Biochemist: The target is an ASCH domain-containing protein from Treponema: MTELDEYWNKFISETGRSQDDKCAGDLNFEAKGFVGDEKVALVLGGQKTAFFASWPTFSIDMEPLPVSGELYIVVDRANNPRCVIELESVEIVPFNEVTWEMARQEGEDENLGAWKERQQDALEDEAALVGFEFTPDIKLVFQTFKVVYRG

The starting nanobody, numbered sequentially along the chain, is: QVQLVESGGGLAKPGGSLRLSCVATGTLSGILSKGWYRQAPGKDRELVAEIDVDGSTEYADSVKGRFTISRDDAKNAVYLQMSDLKSEDTAVYYCNIDMYSRQKRPGGYGSYWGQGTRVTVSS

Here is the predicted structure of the unmutated complex.
Amino acid sequence: MTELDEYWNKFISETGRSQDDKCAGDLNFEAKGFVGDEKVALVLGGQKTAFFASWPTFSIDMEPLPVSGELYIVVDRANNPRCVIELESVEIVPFNEVTWEMARQEGEDENLGAWKERQQDALEDEAALVGFEFTPDIKLVFQTFKVVYRG
Amino acid sequence: QVQLVESGGGLAKPGGSLRLSCVATGTLSGILSKGWYRQAPGKDRELVAEIDVDGSTEYADSVKGRFTISRDDAKNAVYLQMSDLKSEDTAVYYCNIDMYSRQKRPGGYGSYWGQGTRVTVSS
């Protein structure tokens, strides 16, 4: 039984959720290296309530998009479980149509320009590894969430 | 399917040395980084050392000057040379290989972990 399985069982037991509720997976928001666990701290502090993922990667990998109501374990850089979140909404948004109202929910940027610069850099890196091309109208999967367990 | 197999753990005395090896089975392309993590009893897993695709290395402060990460691309291997071992180095050591950023989607997709090799440092 893995540490994530133990954490999930603890979550179910302590919250009284159904044994039929399923973990949709784990989420690791952290950068590589020794930069600390900045993003999980933002989640636990309530500053980060959303994130963006690239749509092309889901398409290329033939993976279904996430669905509202799905539950994920958020892990830190080293894969230690830190909380459970529930997705509240899932929207497809072109990169060049992201508003500050959307981007600020990621909790990682001071303004829309900073968000676009960071996201474009990340998307260009991902594109090279996965096999798609960045364009200004590239589709993103905008996901909002709430924390449902901190144990 | 990629599998990581660690070896080289065992018992050591304080001040001793061990060399950990991790060999990947299968073909790897698009590797972003390779790393060693450790988990002491009752503690969270922590990053020990990491080597990027360009060969740049980073180390936890607690192991700087004592541990060296290296790789052998021809053998699909990554190594951790551990010197001047201390009791605080006692842990299970895990090999990790990341093929791309995990920030973009759920799960450990493109991230591979070994089963771990135990290192015990005691007098």

Structural biologist: Every structure and binding outcome here is computed, with no affinity measurements behind it.

Biochemist: Take G30I+Y100L+Y109R. The binder's Gly30 grazes the target's Leu129, Tyr100 packs against it, and Tyr109 has no steady partner. Is this a predicted step backward?

Structural biologist: No, more like standing still, so the starting design remains our template. The pose shifts: Ile30 still only grazes, Leu100 covers the target's Leu129 and Val130, and Arg109 meets its Lys32. Repulsion between those positive charges may offset any better packing.

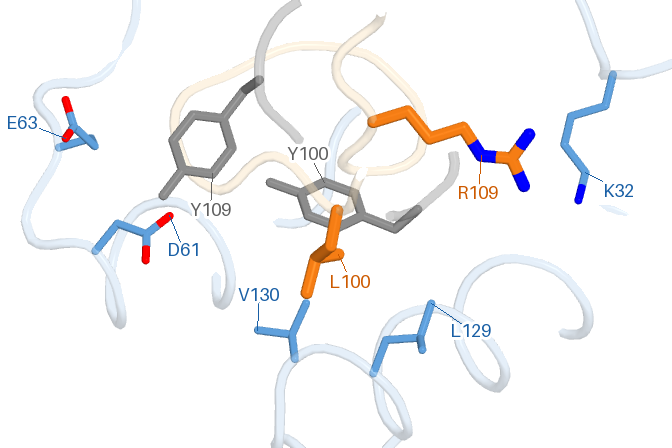
Y100L and Y109R near the target's Lys32, Leu129 and Val130, with old side chains gray, new ones orange and target residues blue. These views use one predicted model apiece and draw its polar contacts as dashes; the discussion ignores those that don't recur across predictions.

Biochemist: In CDR3, Arg105 rests on the target's Thr57 and Gly108 has no lasting contact. Under R105Y+G108A, is modelled binding tighter, looser or the same?

Structural biologist: About the same, so the template stays. Tyr105 packs on the target's Phe29 and Phe51, while Ala108 brushes Asn28 and Phe29. One contact patch may simply replace another.

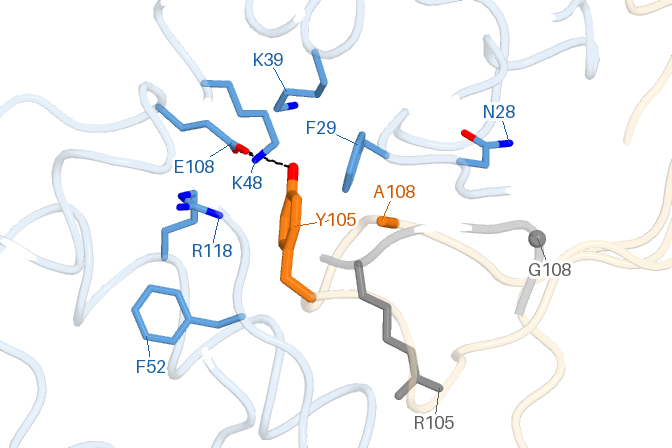
R105Y and G108A with the target's Asn28 and Phe29, the old binder overlaid on the new pose.

Biochemist: Gly30 skims the target's Leu129, Val53 in CDR2 has no steady partner, and Arg102 forms a salt bridge with the target's Asp26. Would swapping to G30A+V53F+R102A improve predicted binding?

Structural biologist: Yes, and it becomes the template. In a shifted pose, Ala30 and Phe53 pack on the target's helical Leu129, with Ala30 also reaching Val130. Ala102 nestles against the target's Thr57, Phe58, Asp61 and Glu63, its backbone hydrogen-bonding to Asp61. Hydrophobic cover and a closer fit probably contribute, though no mutation is isolated.

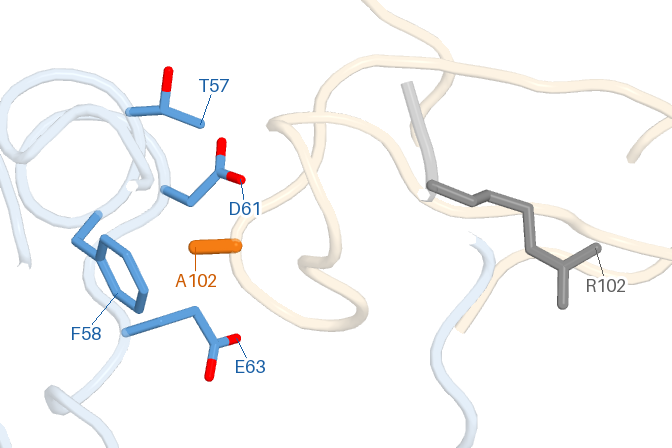
R102A with the target's Thr57, Phe58, Asp61 and Glu63, the old binder overlaid on the new pose.

Biochemist: In CDR1, Leu28 makes no steady contact and Leu32 lies against the target's Lys32. Would L28V+L32I set predicted binding back?

Structural biologist: No, it's a step forward, and we keep both. Val28 stays off the target and Ile32 retains the same partner. The target's Lys32 trades its salt bridge from the binder's Asp98 to Asp52, and the backbone of the binder's Pro106 gains a hydrogen bond to the target's Gln143. The benefit looks indirect.

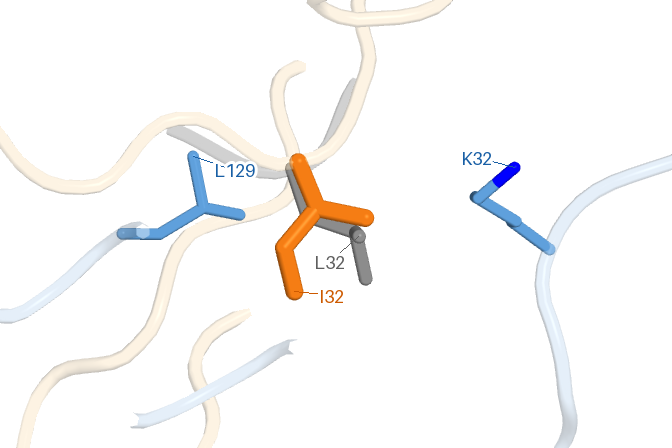
L32I beside the target's Lys32 and Leu129.

Biochemist: Phe53 packs on the target's Leu129, and Tyr100 on its Glu126, Leu129 and Val130. Pro106 sits among the target's Leu27, Phe51, Pro66 and Tyr72. What is the predicted verdict on F53L+Y100R+P106D?

Structural biologist: Much looser, so the template stands. The pose moves, Leu53 hardly reaches the target's Leu129, and Asp106 only skims its Glu30. Arg100 pairs with the target's Asp61 and retains Val130, but that apparently cannot repay the lost hydrophobic packing.

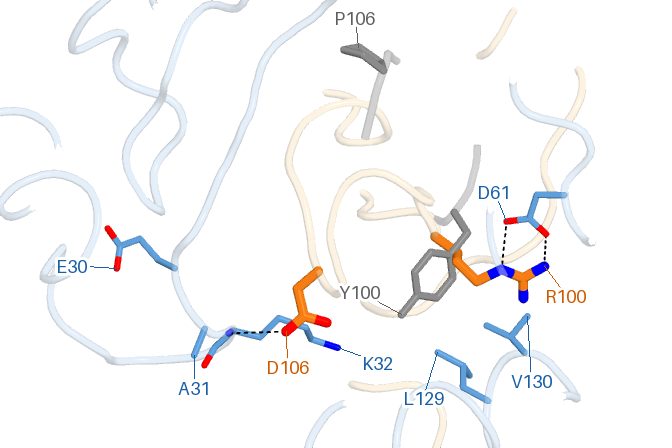
P106D and Y100R with the target's Glu30, Asp61 and Val130, the old binder overlaid on the new pose.

Biochemist: Tyr59 brushes the target's Phe34, Arg105 brushes its Asp26 and Phe58, and Pro106 occupies that nonpolar cluster. Would Y59F+R105N+P106Y be a predicted improvement on the template?

Structural biologist: No, a setback, and we drop it. Phe59 remains marginal, while neither Asn105 nor Tyr106 holds a steady contact. Tyrosine may be too large for proline's site, or the loop may need proline's rigidity.

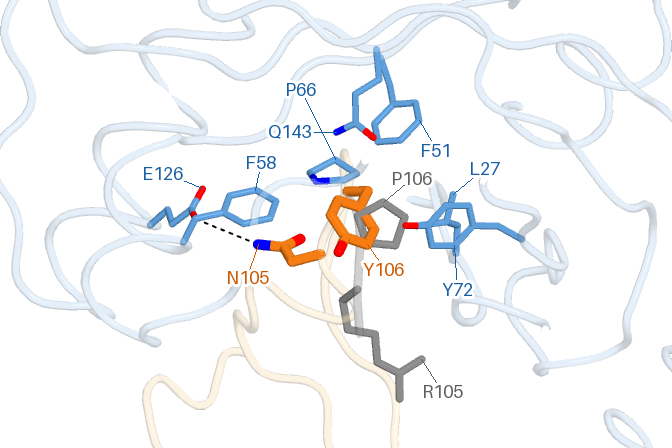
P106Y and R105N near the target's Leu27, Phe51, Pro66 and Tyr72.

Biochemist: Ser101 grazes the target's Thr57, and Arg105 and Pro106 sit as before. Is S101F+R105Y+P106K modelled as a step backward?

Structural biologist: Yes, a large one, so nothing carries forward. Phe101 and Tyr105 make only glancing contacts. Lys106 packs on the target's Phe58 and Pro66 but loses Leu27, Phe51, Tyr72 and the Gln143 bond. A flexible, charged chain seems a poor substitute for the compact ring.

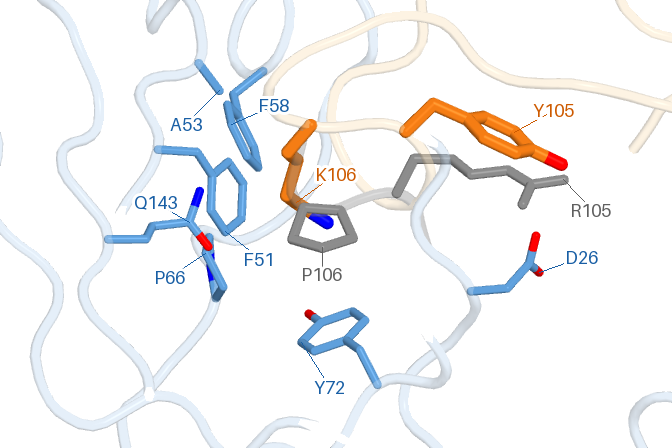
P106K and R105Y near the target's Asp26, Phe51, Phe58 and Pro66.

Biochemist: Tyr100 lies along the target's Glu126, Leu129 and Val130, and Tyr109 just reaches its Asn28. Is Y100P+Y109N expected to bind tighter, looser or the same?

Structural biologist: Far looser; we keep the template. Pro100 loses the target's Glu126, and Asn109 hydrogen-bonds to the backbone of its Asn28. The pose shifts, and the binder's Ala102 and Pro106 each lose some packing. Proline here may distort CDR3.

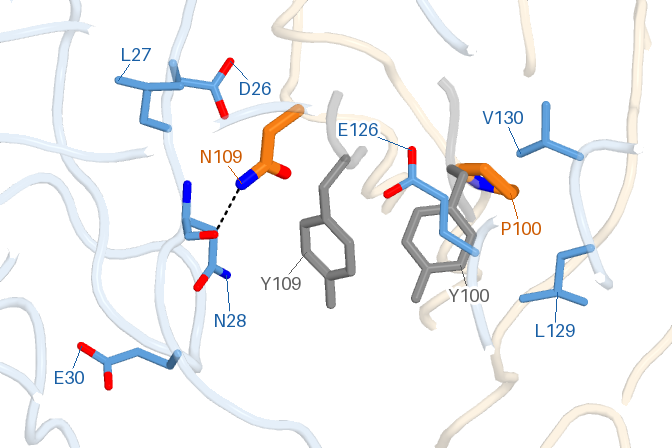
Y100P and Y109N with the target's Asn28, Glu126, Leu129 and Val130.

Biochemist: Asp98 currently has no stable partner, and Tyr109 only skims the target's Asn28. Would adopting D98V+Y109L improve predicted binding?

Structural biologist: Yes, and this is the new template. Val98 and Leu109 both pack on the target's Ala31, and Leu109 also meets Phe29. The binder's Ile32 joins them at Ala31, while its Ser33 hydrogen-bonds to that residue's backbone. Nonpolar side chains probably suit this loop better than an unpaired charge.

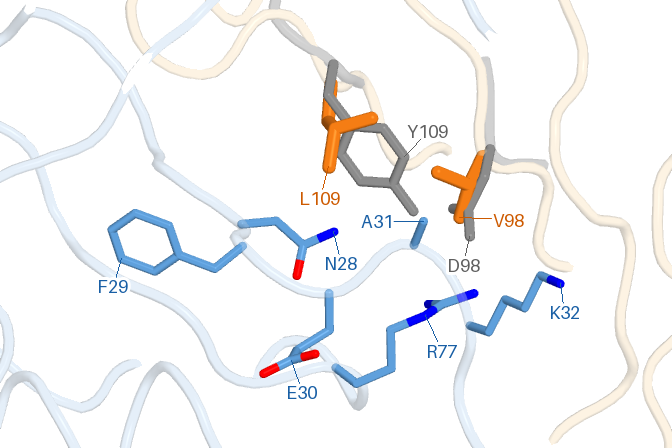
Y109L and D98V around the target's Asn28, Phe29 and Ala31.

Biochemist: Ile32 packs on the target's Ala31, Leu109 on its Phe29 and Ala31, and Pro106 in the cluster around its Phe51. Would I32L+P106I+L109N lose ground in the predictions?

Structural biologist: Yes, a great deal, and it is discarded. The pose changes, sending Leu32 to the target's Lys32 and Leu129, Ile106 to its Cys23, and Asn109 to its Asp26. All three leave their sites, which suggests that hydrophobicity alone cannot replace proline's shape.

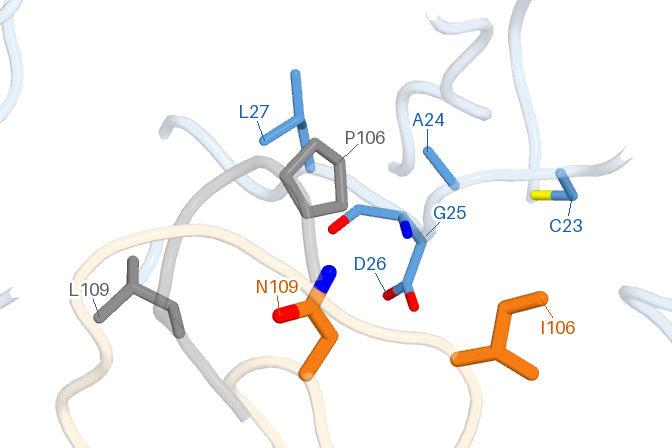
P106I and L109N with the target's Cys23 and Asp26, the old binder overlaid on the new pose.

Biochemist: Tyr59 makes slight contact with the target's Phe34, and Tyr100 spans its Glu126, Leu129 and Val130. What is the computed verdict on Y59L+Y100R?

Structural biologist: Much looser, so the template holds. Leu59 is just as peripheral. Arg100 again bridges to the target's Asp61 and keeps Val130, giving up Glu126 and Leu129, and CDR1 lets go of the target's Ala31. Both Arg100 variants suggest that packing on this helix outweighs the salt bridge.

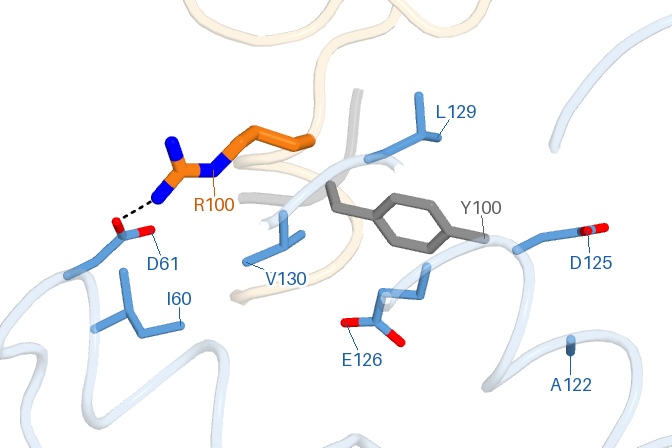
Y100R with the target's Asp61, Glu126, Leu129 and Val130.

Biochemist: Asn96 hydrogen-bonds to the target's Arg77, and Ser101 grazes its Thr57 and Asp61. Would switching to N96I+S101A help modelled binding?

Structural biologist: No, it's a setback, and we leave it. Ile96 only brushes the target's Arg77, Ala101 only its Asp61, and CDR1 again slips off Ala31. Isoleucine's side chain cannot hydrogen-bond, which may explain part of the loss.

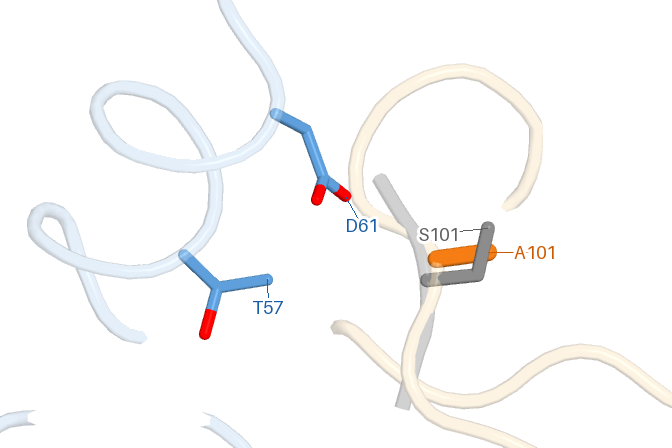
S101A near the target's Thr57 and Asp61.

Biochemist: Tyr100 has its same helix contacts, and Ser111 lightly touches the target's Asn28 and Arg77. Is Y100V+S111M a predicted step backward?

Structural biologist: Yes, binding worsens sharply, so the template is unchanged. Val100 meets the target's Thr57, Glu126 and Val130 but misses Leu129, while Met111 packs on its Asn28. The binder's Pro106 loses its hydrogen bond, and CDR1 loses the target's Ala31. Valine may be too short, though methionine could share the blame.

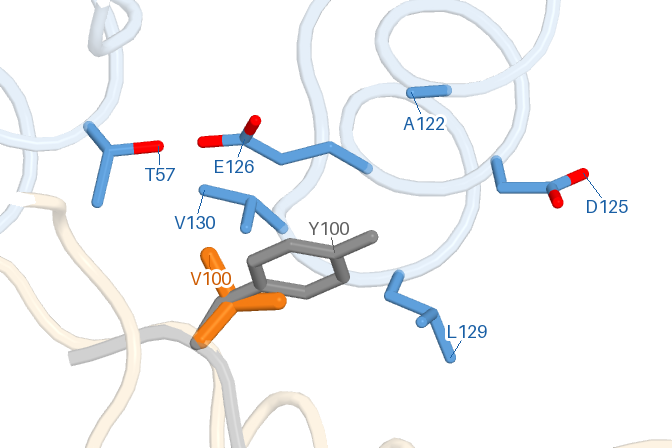
Y100V with the target's Thr57, Glu126, Leu129 and Val130.

Biochemist: Asp54 has no steady contact. Arg105 now pairs with the target's Glu70 and rests on its Tyr72, while Gly107 skims its Leu27, Phe51 and Ala53. Is D54R+R105S+G107T predicted tighter, looser or the same?

Structural biologist: Tighter, and it takes over as the template. Arg54 forms a salt bridge with the target's Asp125. Thr107 packs on the target's Leu27, Phe29 and Phe51 and hydrogen-bonds to the backbone of Asn28. Ser105 makes only light contacts, so the other two plausibly more than cover the loss of Arg105.

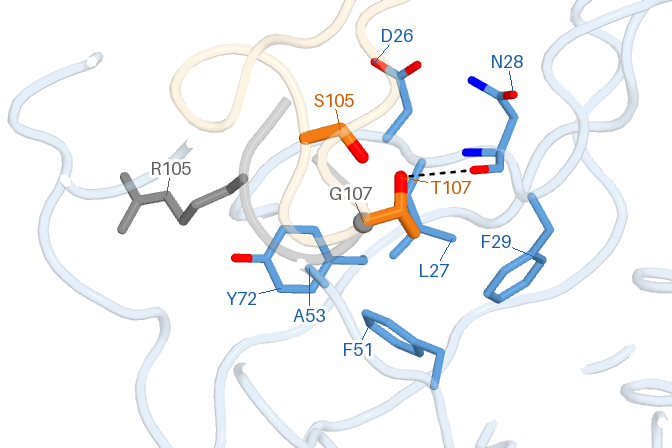
G107T and R105S with the target's Leu27, Asn28, Phe29, Phe51 and Tyr72.

Biochemist: The binder's Ile31 grazes the target's Leu129, Lys34 has no steady partner, and Gln103 packs on the target's Glu63. Would I31V+K34M+Q103E beat the template in predicted binding?

Structural biologist: No, it's a lateral change, and we don't adopt it. Val31 and Met34 behave like their predecessors. Glu103 only brushes the target's Asp61 and Glu63, perhaps kept away by like charge, at little apparent cost.

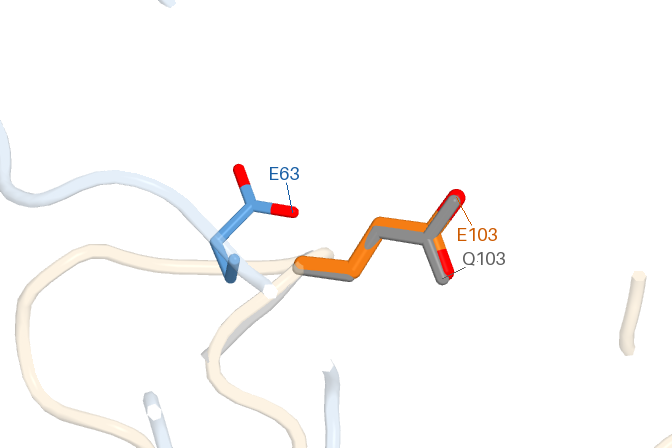
Q103E beside the target's Glu63.

Biochemist: Ile32 and Val98 pack on the target's Ala31. Glu50 lies against its Lys32 and Phe34 and hydrogen-bonds to the backbone of its Gly33. Would I32R+E50D+V98A set modelled binding back?

Structural biologist: Yes, severely, so the template stays. In a shifted pose, Arg32 binds the backbone of the target's Glu30, Asp50 pairs with its Arg77, and Ala98 has no steady contact. New polar bonds apparently cannot replace the close fit around the target's Ala31 to Phe34.

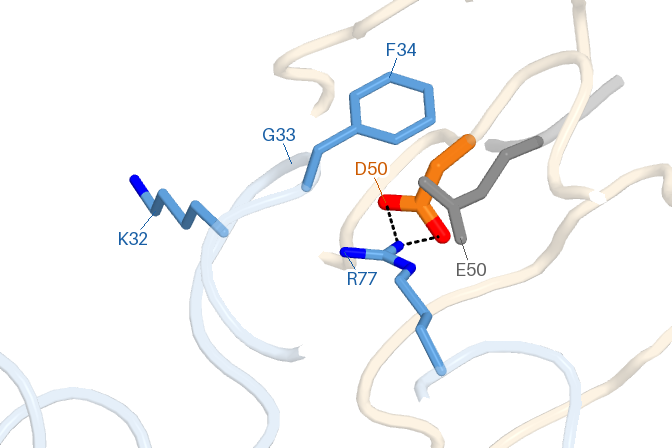
E50D with the target's Lys32, Gly33, Phe34 and Arg77.

Biochemist: Which design comes out best overall?

Structural biologist: The one carrying L28V+G30A+L32I+V53F+D54R+D98V+R102A+R105S+G107T+Y109L. It has a confidently modelled interface and is predicted to bind far better than the start: QVQLVESGGGLAKPGGSLRLSCVATGTVSAIISKGWYRQAPGKDRELVAEIDFRGSTEYADSVKGRFTISRDDAKNAVYLQMSDLKSEDTAVYYCNIVMYSAQKSPTGLGSYWGQGTRVTVSS

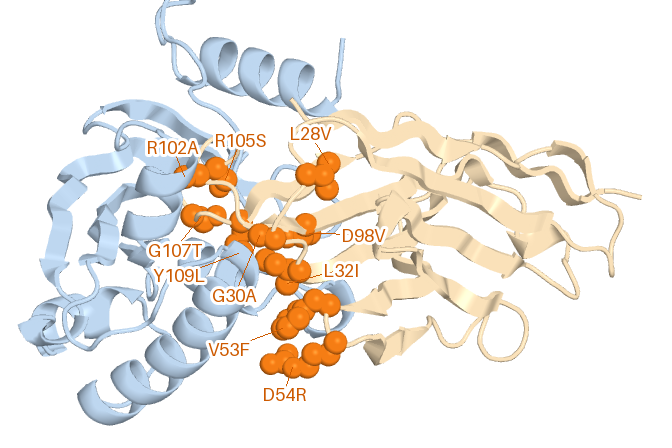
The whole final complex, with the target pale blue, the binder pale orange and side chains that differ from the start as orange spheres.

Biochemist: What does this target want from a binder?

Structural biologist: The predictions favor hydrophobic cover in several places, though mutations always come in groups, so individual credit is inferred. The binder's Ala30, Phe53 and Tyr100 cover the target's helix at Leu129. Ile32, Val98 and Leu109 surround the target's Ala31. Compact Pro106 and Thr107 fit around its Leu27 and Phe51, and small Ala102 lets CDR3 approach its Asp61.

Polar partners complete the fit: the binder's Arg54 with the target's Asp125, Asp52 with Lys32, Glu50 with the Gly33 backbone, and Asn96 with Arg77. The binder's framework adds Leu47 against the target's Phe34 and Tyr37 against its Arg77.

The predictions disfavor replacing Pro106 or putting arginine, proline or valine at binder position 100, although leucine there is tolerated in an early variant. Above all, they argue against trading well-fitted nonpolar packing for a new salt bridge or hydrogen bond.